Researcher: A loop phenylalanine marks the site on our target, the anti-sigma-F factor antagonist RsfB from Mycobacterium tuberculosis.

The target is: MSAPDSITVTVADHNGVAVLSIGGEIDLITAAALEEAIGEVVADNPTALVIDLSAVEFLGSVGLKILAATSEKIGQSVKFGVVARGSVTRRPIHLMGLDKTFRLFSTLHDALTGVRGGRIDR

The starting minibinder is: SNKKKRAEDEDGDAGLTEEEKAQDIFLTLLAGKVQVLYLKLVAQGPKHAKKIKLAMQVIALIKVALKTGDDEDYEKVMKKLKELINN

The two are predicted to dock like this:
Amino acid sequence: MSAPDSITVTVADHNGVAVLSIGGEIDLITAAALEEAIGEVVADNPTALVIDLSAVEFLGSVGLKILAATSEKIGQSVKFGVVARGSVTRRPIHLMGLDKTFRLFSTLHDALTGVRGGRIDR
Amino acid sequence: SNKKKRAEDEDGDAGLTEEEKAQDIFLTLLAGKVQVLYLKLVAQGPKHAKKIKLAMQVIALIKVALKTGDDEDYEKVMKKLKELINN
């Protein structure tokens, strides 16, 4: 039988920061579900968006495009961060140069701290 | 016992040569291209069963190679890709 054709999506609010936690494989089959989840969260006008990829087992090129498009679409009005580490998620993001487009964090805790103003609150 | 893993321990590309970085980028993009082919073949029906299986195998091998970074795993991808192209 074929493998599951879905990702897991969990949305949580951390004091105005929307956290979208993704599990499974992000590829052409699951891309629409990810885009829909992001769209729903962004439509709520959060202060910041964090996409947590800690449970992602494969990050395909379409996923990279969705992350880049999300950063561009929400612009400067919504702070955006991505949680990723290791060769499955952090490496492709870094090698494609997307860490220059949006902030990349290794843990959810660091991401929540970082999207609230980092080291110095201005 | 609970071992904490610091996120900054895995830089993503630490210690990779420029050639290894290019290979990783190539594999990431190749997986997407092969998945497009796979979906097109599935849509055309079972007459492409062998080629569908080869495409699935290429994608699976790419996922392993991206996780390990081993030259042997990269070579397995390239060998299977040649089988896919030639059939």
């Amino acid at each position: 039988m074929s493998a599951p054709d879905s990702i897991t999506v969990t949305v949580a609010d951390h004091n105005g920061v929307a956290v979208l936690s993704i599990g499974g494989e992000i590829d052409l089959i699951t891309a629409a579900a990810l885009e829909e989840a992001i769209g729903e969260v962004v439509a709520d006008n959060p202060t910041a968006l964090v996409i947590d990829l800690s449970a992602v087992e494969f990050l395909g090129s379409v996923g990279l495009k969705i992350l880049a498009a999300t950063s561009e679409k929400i612009g400067q009005s919504v702070k955006f961060g991505v949680v990723a580490r290791g060769s499955v998620t952090r490496r492709p993001i870094h090698l494609m140069g997307l860490d220059k487009t949006f902030r990349l964090f290794s843990t959810l805790h660091d991401a929540l701290t970082g999207v609230r103003g980092g080291r110095i609150d201005r | 016992s609970n071992k904490k893993k610091r996120a900054e321990d895995e830089d993503g590309d630490a210690g990779l040569t420029e050639e290894e970085k290019a290979q990783d980028i190539f594999l990431t993009l190749l997986a997407g291209k092969v998945q497009v082919l796979y979906l097109k073949l599935v849509a055309q029906g079972p007459k492409h069963a062998k080629k569908i299986k080869l495409a699935m195998q290429v994608i699976a091998l790419i996922k392993v190679a991206l996780k390990t970074g081993d030259d042997e795993d990269y070579e397995k991808v390239m060998k299977k890709l040649k089988e896919l192209i030639n059939n």

Modeller: All structures and binding effects here are computed from models, not measured. The binder's second helix lies across target Leu28, Ser61, Leu95 and Met96, while the preceding loop reaches target Arg91 and His94.

Researcher: The first candidate puts aspartate in place of binder Glu10, threonine in place of Asp24 and leucine in place of Gln35. What happens?

Modeller: Predicted binding is greatly reduced. Leu35, on the second helix, still touches target Asp27 and Leu28 but cannot make glutamine's hydrogen bonds. That may contribute, though the other replacements also alter contacts and the binder shifts.

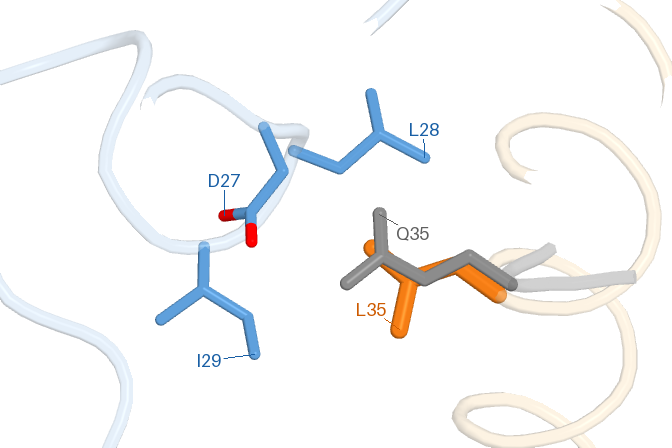
Leucine (orange, new) in place of Gln35 (gray, old), beside target Asp27, Leu28 and Ile29 (blue). Here and below, any dashes link polar atoms that lie close in one sampled model; the discussion ignores those that don't recur across predictions.

Researcher: And aspartate in place of Gly12, arginine in place of Gln35 and tryptophan in place of Leu66?

Modeller: Computed binding falls sharply, and no reliable arrangement emerges. Binder Gly12 and Gln35 both supplied hydrogen bonds, but no single replacement can be blamed.

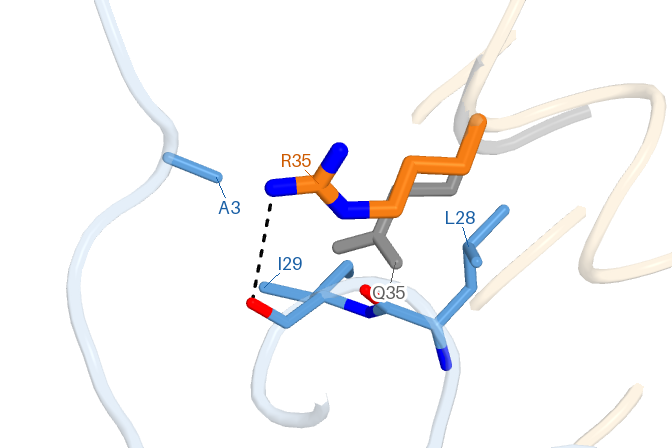
Arginine in place of Gln35 near target Leu28 and Ile29, with the old binder overlaid on the new pose.

Researcher: What about phenylalanine in place of Ala31 and glutamate in place of Gly32?

Modeller: Predicted binding is improved, and both enter the working design. The small originals on the second helix scarcely reached the target. Phe31 now rests against target Asp27 and Phe58, while Glu32 hydrogen-bonds to target Ser61 and the Val62 backbone and forms a salt bridge with Lys65. Together they appear to fill unused space.

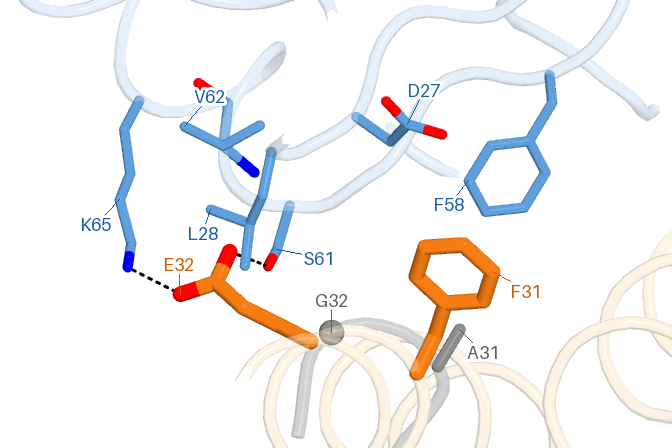
Phenylalanine in place of Ala31 and glutamate in place of Gly32, with target Asp27, Phe58, Ser61 and Lys65.

Researcher: Tryptophan in place of Ser1, tyrosine in place of Ala7 and isoleucine in place of Gly12?

Modeller: The predicted effect is negative. The first two positions make no lasting contact either way. In the loop, Ile12 touches target Arg90 and Arg91 but loses glycine's backbone hydrogen bond to Arg91, an uncertain explanation on its own.

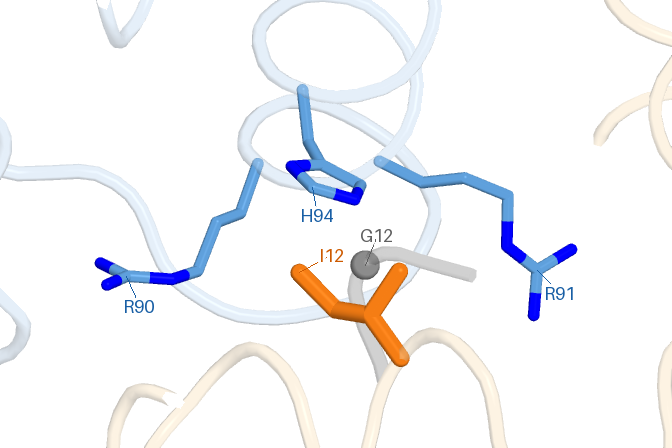
Isoleucine in place of Gly12, near target Arg90, Arg91 and His94.

Researcher: How about leucine in place of Arg6 and methionine in place of Leu39?

Modeller: Computed binding probably goes down. Position 6 stays unengaged, and Met39 meets target Leu28 as leucine did, so the contacts offer no clear reason.

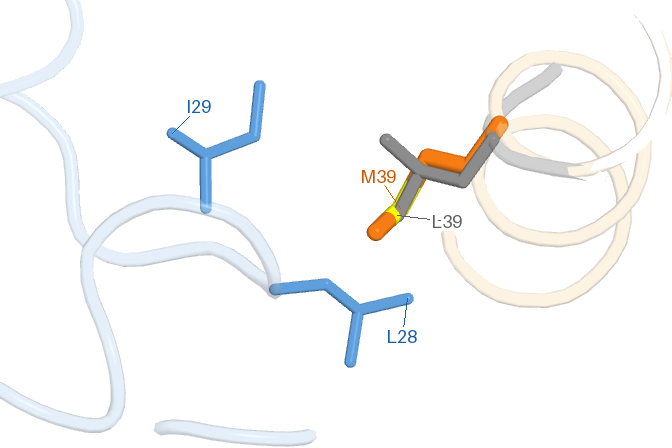
Methionine in place of Leu39, beside target Leu28 and Ile29.

Researcher: Glutamate in place of Asp9, threonine in place of Asp13 and glutamate in place of Val36?

Modeller: This candidate is predicted to be slightly beneficial, and all three join the working design. Loop residue Thr13 keeps target Leu95 but releases His94, which binder Asp11 now leans against. Neither glutamate makes much contact, leaving the gain's source unclear.

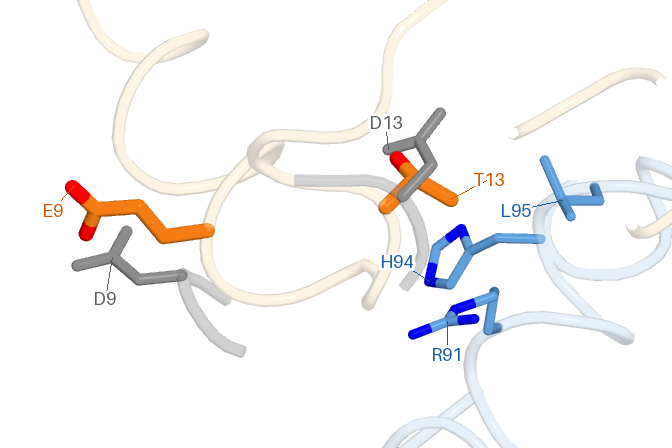
Threonine in place of Asp13 and glutamate in place of Asp9, with target Arg91, His94 and Leu95.

Researcher: What follows from glutamate in place of Gly15, leucine in place of Asp24 and glutamate in place of Gln35?

Modeller: They are predicted to destabilize the complex. Leu24 forfeits a salt bridge with target Arg91, and Glu35 brings negative charge beside the already negative target Asp27. Either could be costly.

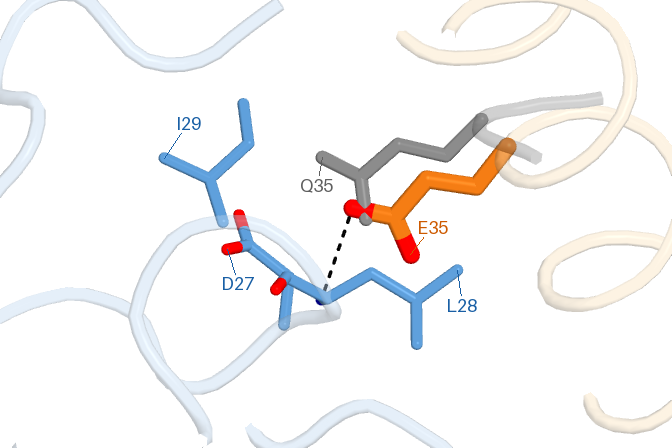
Glutamate in place of Gln35, beside target Asp27, Leu28 and Ile29.

Researcher: And aspartate in place of Lys33, alone?

Modeller: Predicted binding is essentially unchanged. Neither side chain engages the target from this second-helix position, which probably explains why reversing the charge is tolerated.

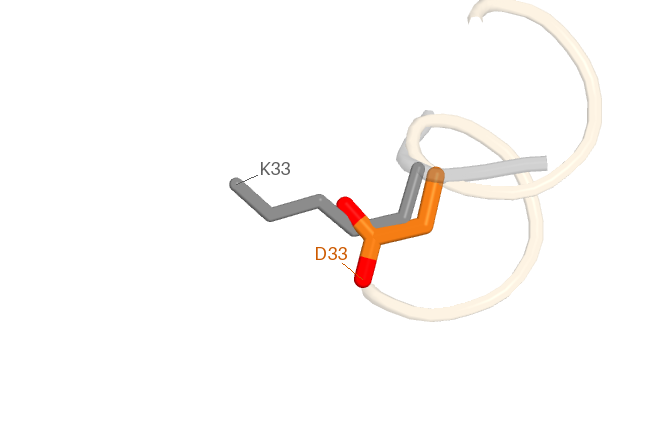
Aspartate in place of Lys33, with no target residue close enough to draw.

Researcher: Valine in place of Glu32 and tyrosine in place of Leu39?

Modeller: Computed binding goes down steeply, and the binder repositions. Val32 touches target Met96 but gives up the polar links to Ser61, Val62 and Lys65. Tyr39 adds contact with target Val62, apparently without compensating.

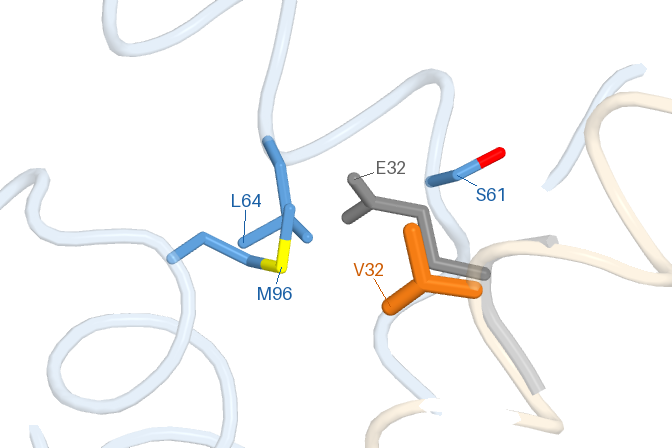
Valine in place of Glu32 near target Ser61, Leu64 and Met96, with the old binder overlaid on the new pose.

Researcher: What about glutamate in place of Leu16, tryptophan in place of Glu32 and asparagine in place of Gln35?

Modeller: The predicted effect is strongly negative, with no dependable placement of the binder. Leu16 lay against target Arg91, and the other two anchored the helix through hydrogen bonds. Bulky tryptophan and shorter asparagine plausibly disrupt those anchors.

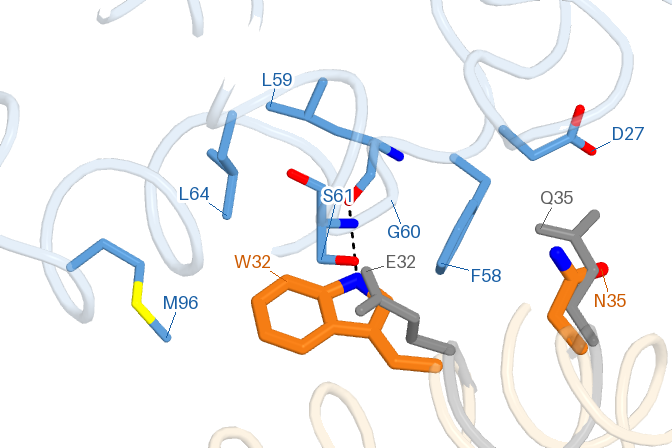
Tryptophan in place of Glu32 and asparagine in place of Gln35 near target Asp27, Phe58 and Ser61, with the old binder overlaid.

Researcher: Glutamine in place of Gly12 and arginine in place of Thr28?

Modeller: The pair is predicted to be roughly neutral. On the second helix, Arg28 leaves target Met96, reaches Pro92 and hydrogen-bonds to the Leu59 backbone. Gln12 broadens the loop's contacts, but the binder moves and its Asp24 loses the salt bridge. Gains and losses may cancel.

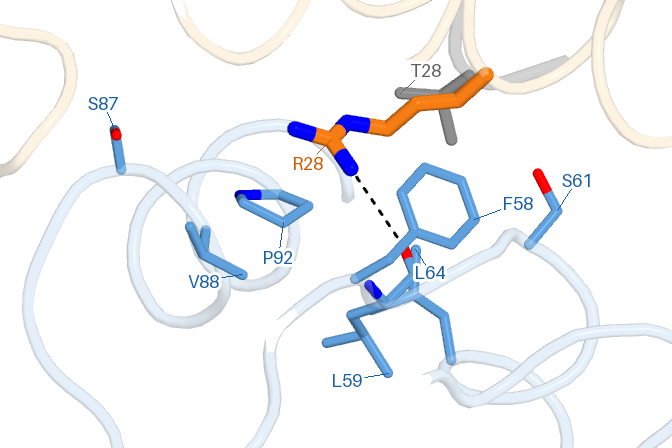
Arginine in place of Thr28, among target Leu59, Ser61 and Pro92.

Researcher: And glutamine in place of Glu32 with tyrosine in place of Lys67?

Modeller: Predicted binding is reduced. Gln32 preserves both hydrogen bonds but loses the salt bridge to target Lys65, suggesting that charge matters. However, third-helix position 67 changes too, though it only grazes the target, and binder Asp24 also loses its salt bridge.

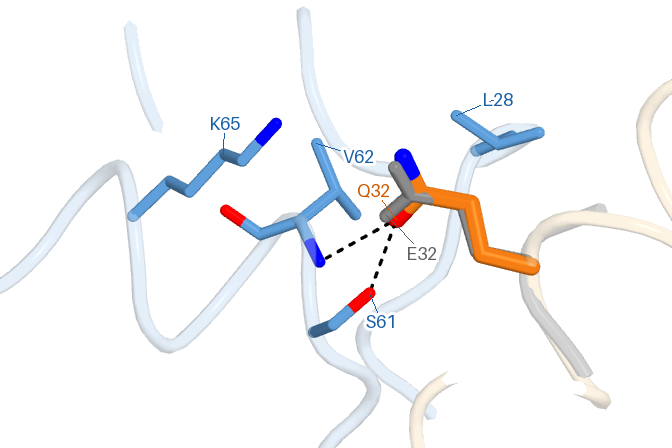
Glutamine in place of Glu32, with target Ser61, Val62 and Lys65.

Researcher: Tyrosine in place of Asp11, glutamine in place of Leu16 and tryptophan in place of Glu32?

Modeller: This candidate is predicted to be highly deleterious, and its placement is too uncertain to read contacts. The original loop residues held target His94 and Arg91. Both candidates carrying Trp32 fail to settle, which casts suspicion on it without isolating it.

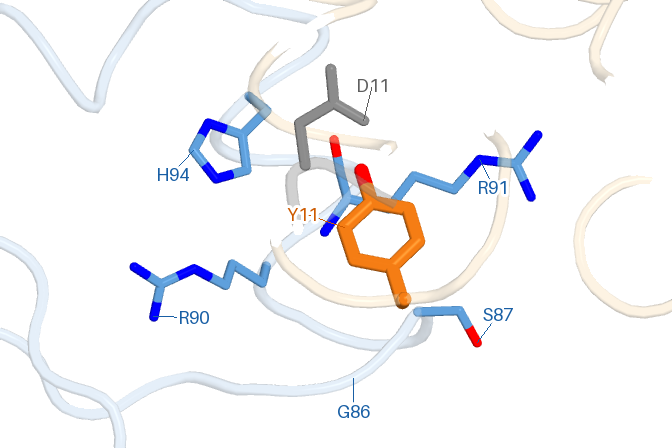
Tyrosine in place of Asp11 near target Arg90, Arg91 and His94, with the old binder overlaid.

Researcher: What of glutamate in place of Asp11, alanine in place of Phe31 and glycine in place of Glu32?

Modeller: Computed binding goes down. Glu11 retains the backbone hydrogen bond to target His94, so the likelier cause is restoring the two small residues, which removes the aromatic packing and the polar network together.

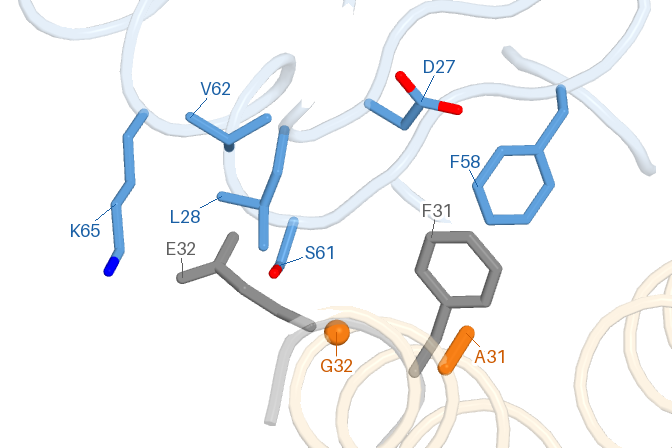
Alanine in place of Phe31 and glycine in place of Glu32, with target Phe58, Ser61 and Lys65.

Researcher: Glutamate in place of Asp11, tyrosine in place of Thr28 and glutamate in place of Gln35?

Modeller: These are predicted to destabilize the complex severely. Tyr28 meets target Pro92 and Met96, but the binder shifts and Glu11 disengages. The ring may be too large, and Glu35 again faces the like charge of target Asp27.

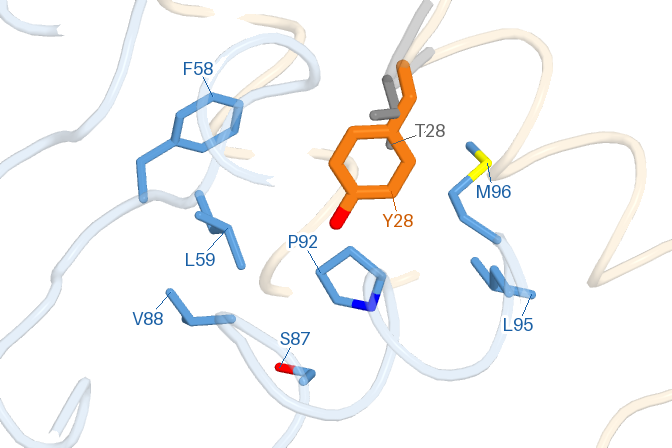
Tyrosine in place of Thr28, among target Phe58, Pro92 and Met96.

Researcher: And isoleucine in place of Thr28?

Modeller: Computed binding goes up, and the working design takes this replacement. Binder Ile28 keeps target Ser61 and trades Met96 for Pro92. Arginine and tyrosine also reached that proline, so the advantage plausibly lies in a compact, nonpolar fit.

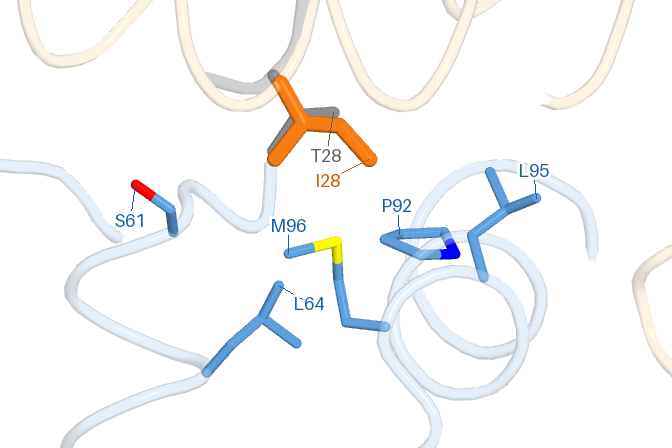
Isoleucine in place of Thr28, among target Ser61, Pro92 and Met96.

Researcher: Which design is best overall?

Modeller: The one carrying Glu9, Thr13, Ile28, Phe31, Glu32 and Glu36, whose predicted binding is greatly improved over the start.

Its sequence is: SNKKKRAEEEDGTAGLTEEEKAQDIFLILLFEKVQELYLKLVAQGPKHAKKIKLAMQVIALIKVALKTGDDEDYEKVMKKLKELINN

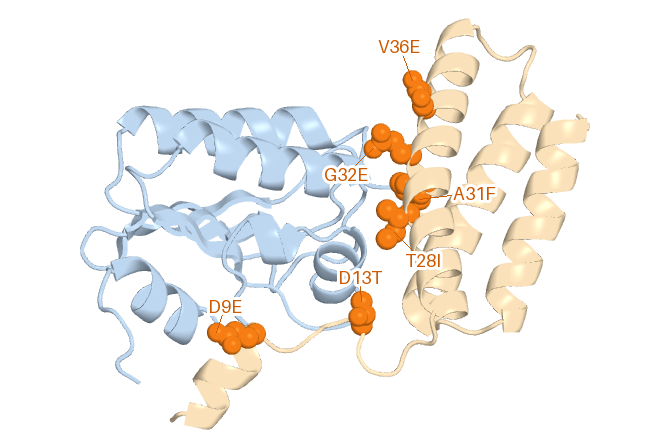
The final complex, with the target pale blue, the binder pale orange and side chains differing from the start as orange spheres.

Researcher: What does this target want from a binder?

Modeller: The predictions favor an interface carried by the second helix. Binder position 28 suits a compact hydrophobic side chain, the only gain traced to a single replacement. An aromatic ring at 31 against target Phe58 and glutamate at 32 facing target Ser61, Val62 and Lys65 are favored as a pair. Position 35 suits neutral glutamine, hydrogen-bonding to target Asp27 and the Leu28 backbone. Around these, binder Ile25 and Leu29 cover the nonpolar patch of target Leu95 and Met96.

Although the evidence comes from combined replacements, the predictions argue against removing the carboxylate at 32, exchanging Gln35 or placing tyrosine at 28.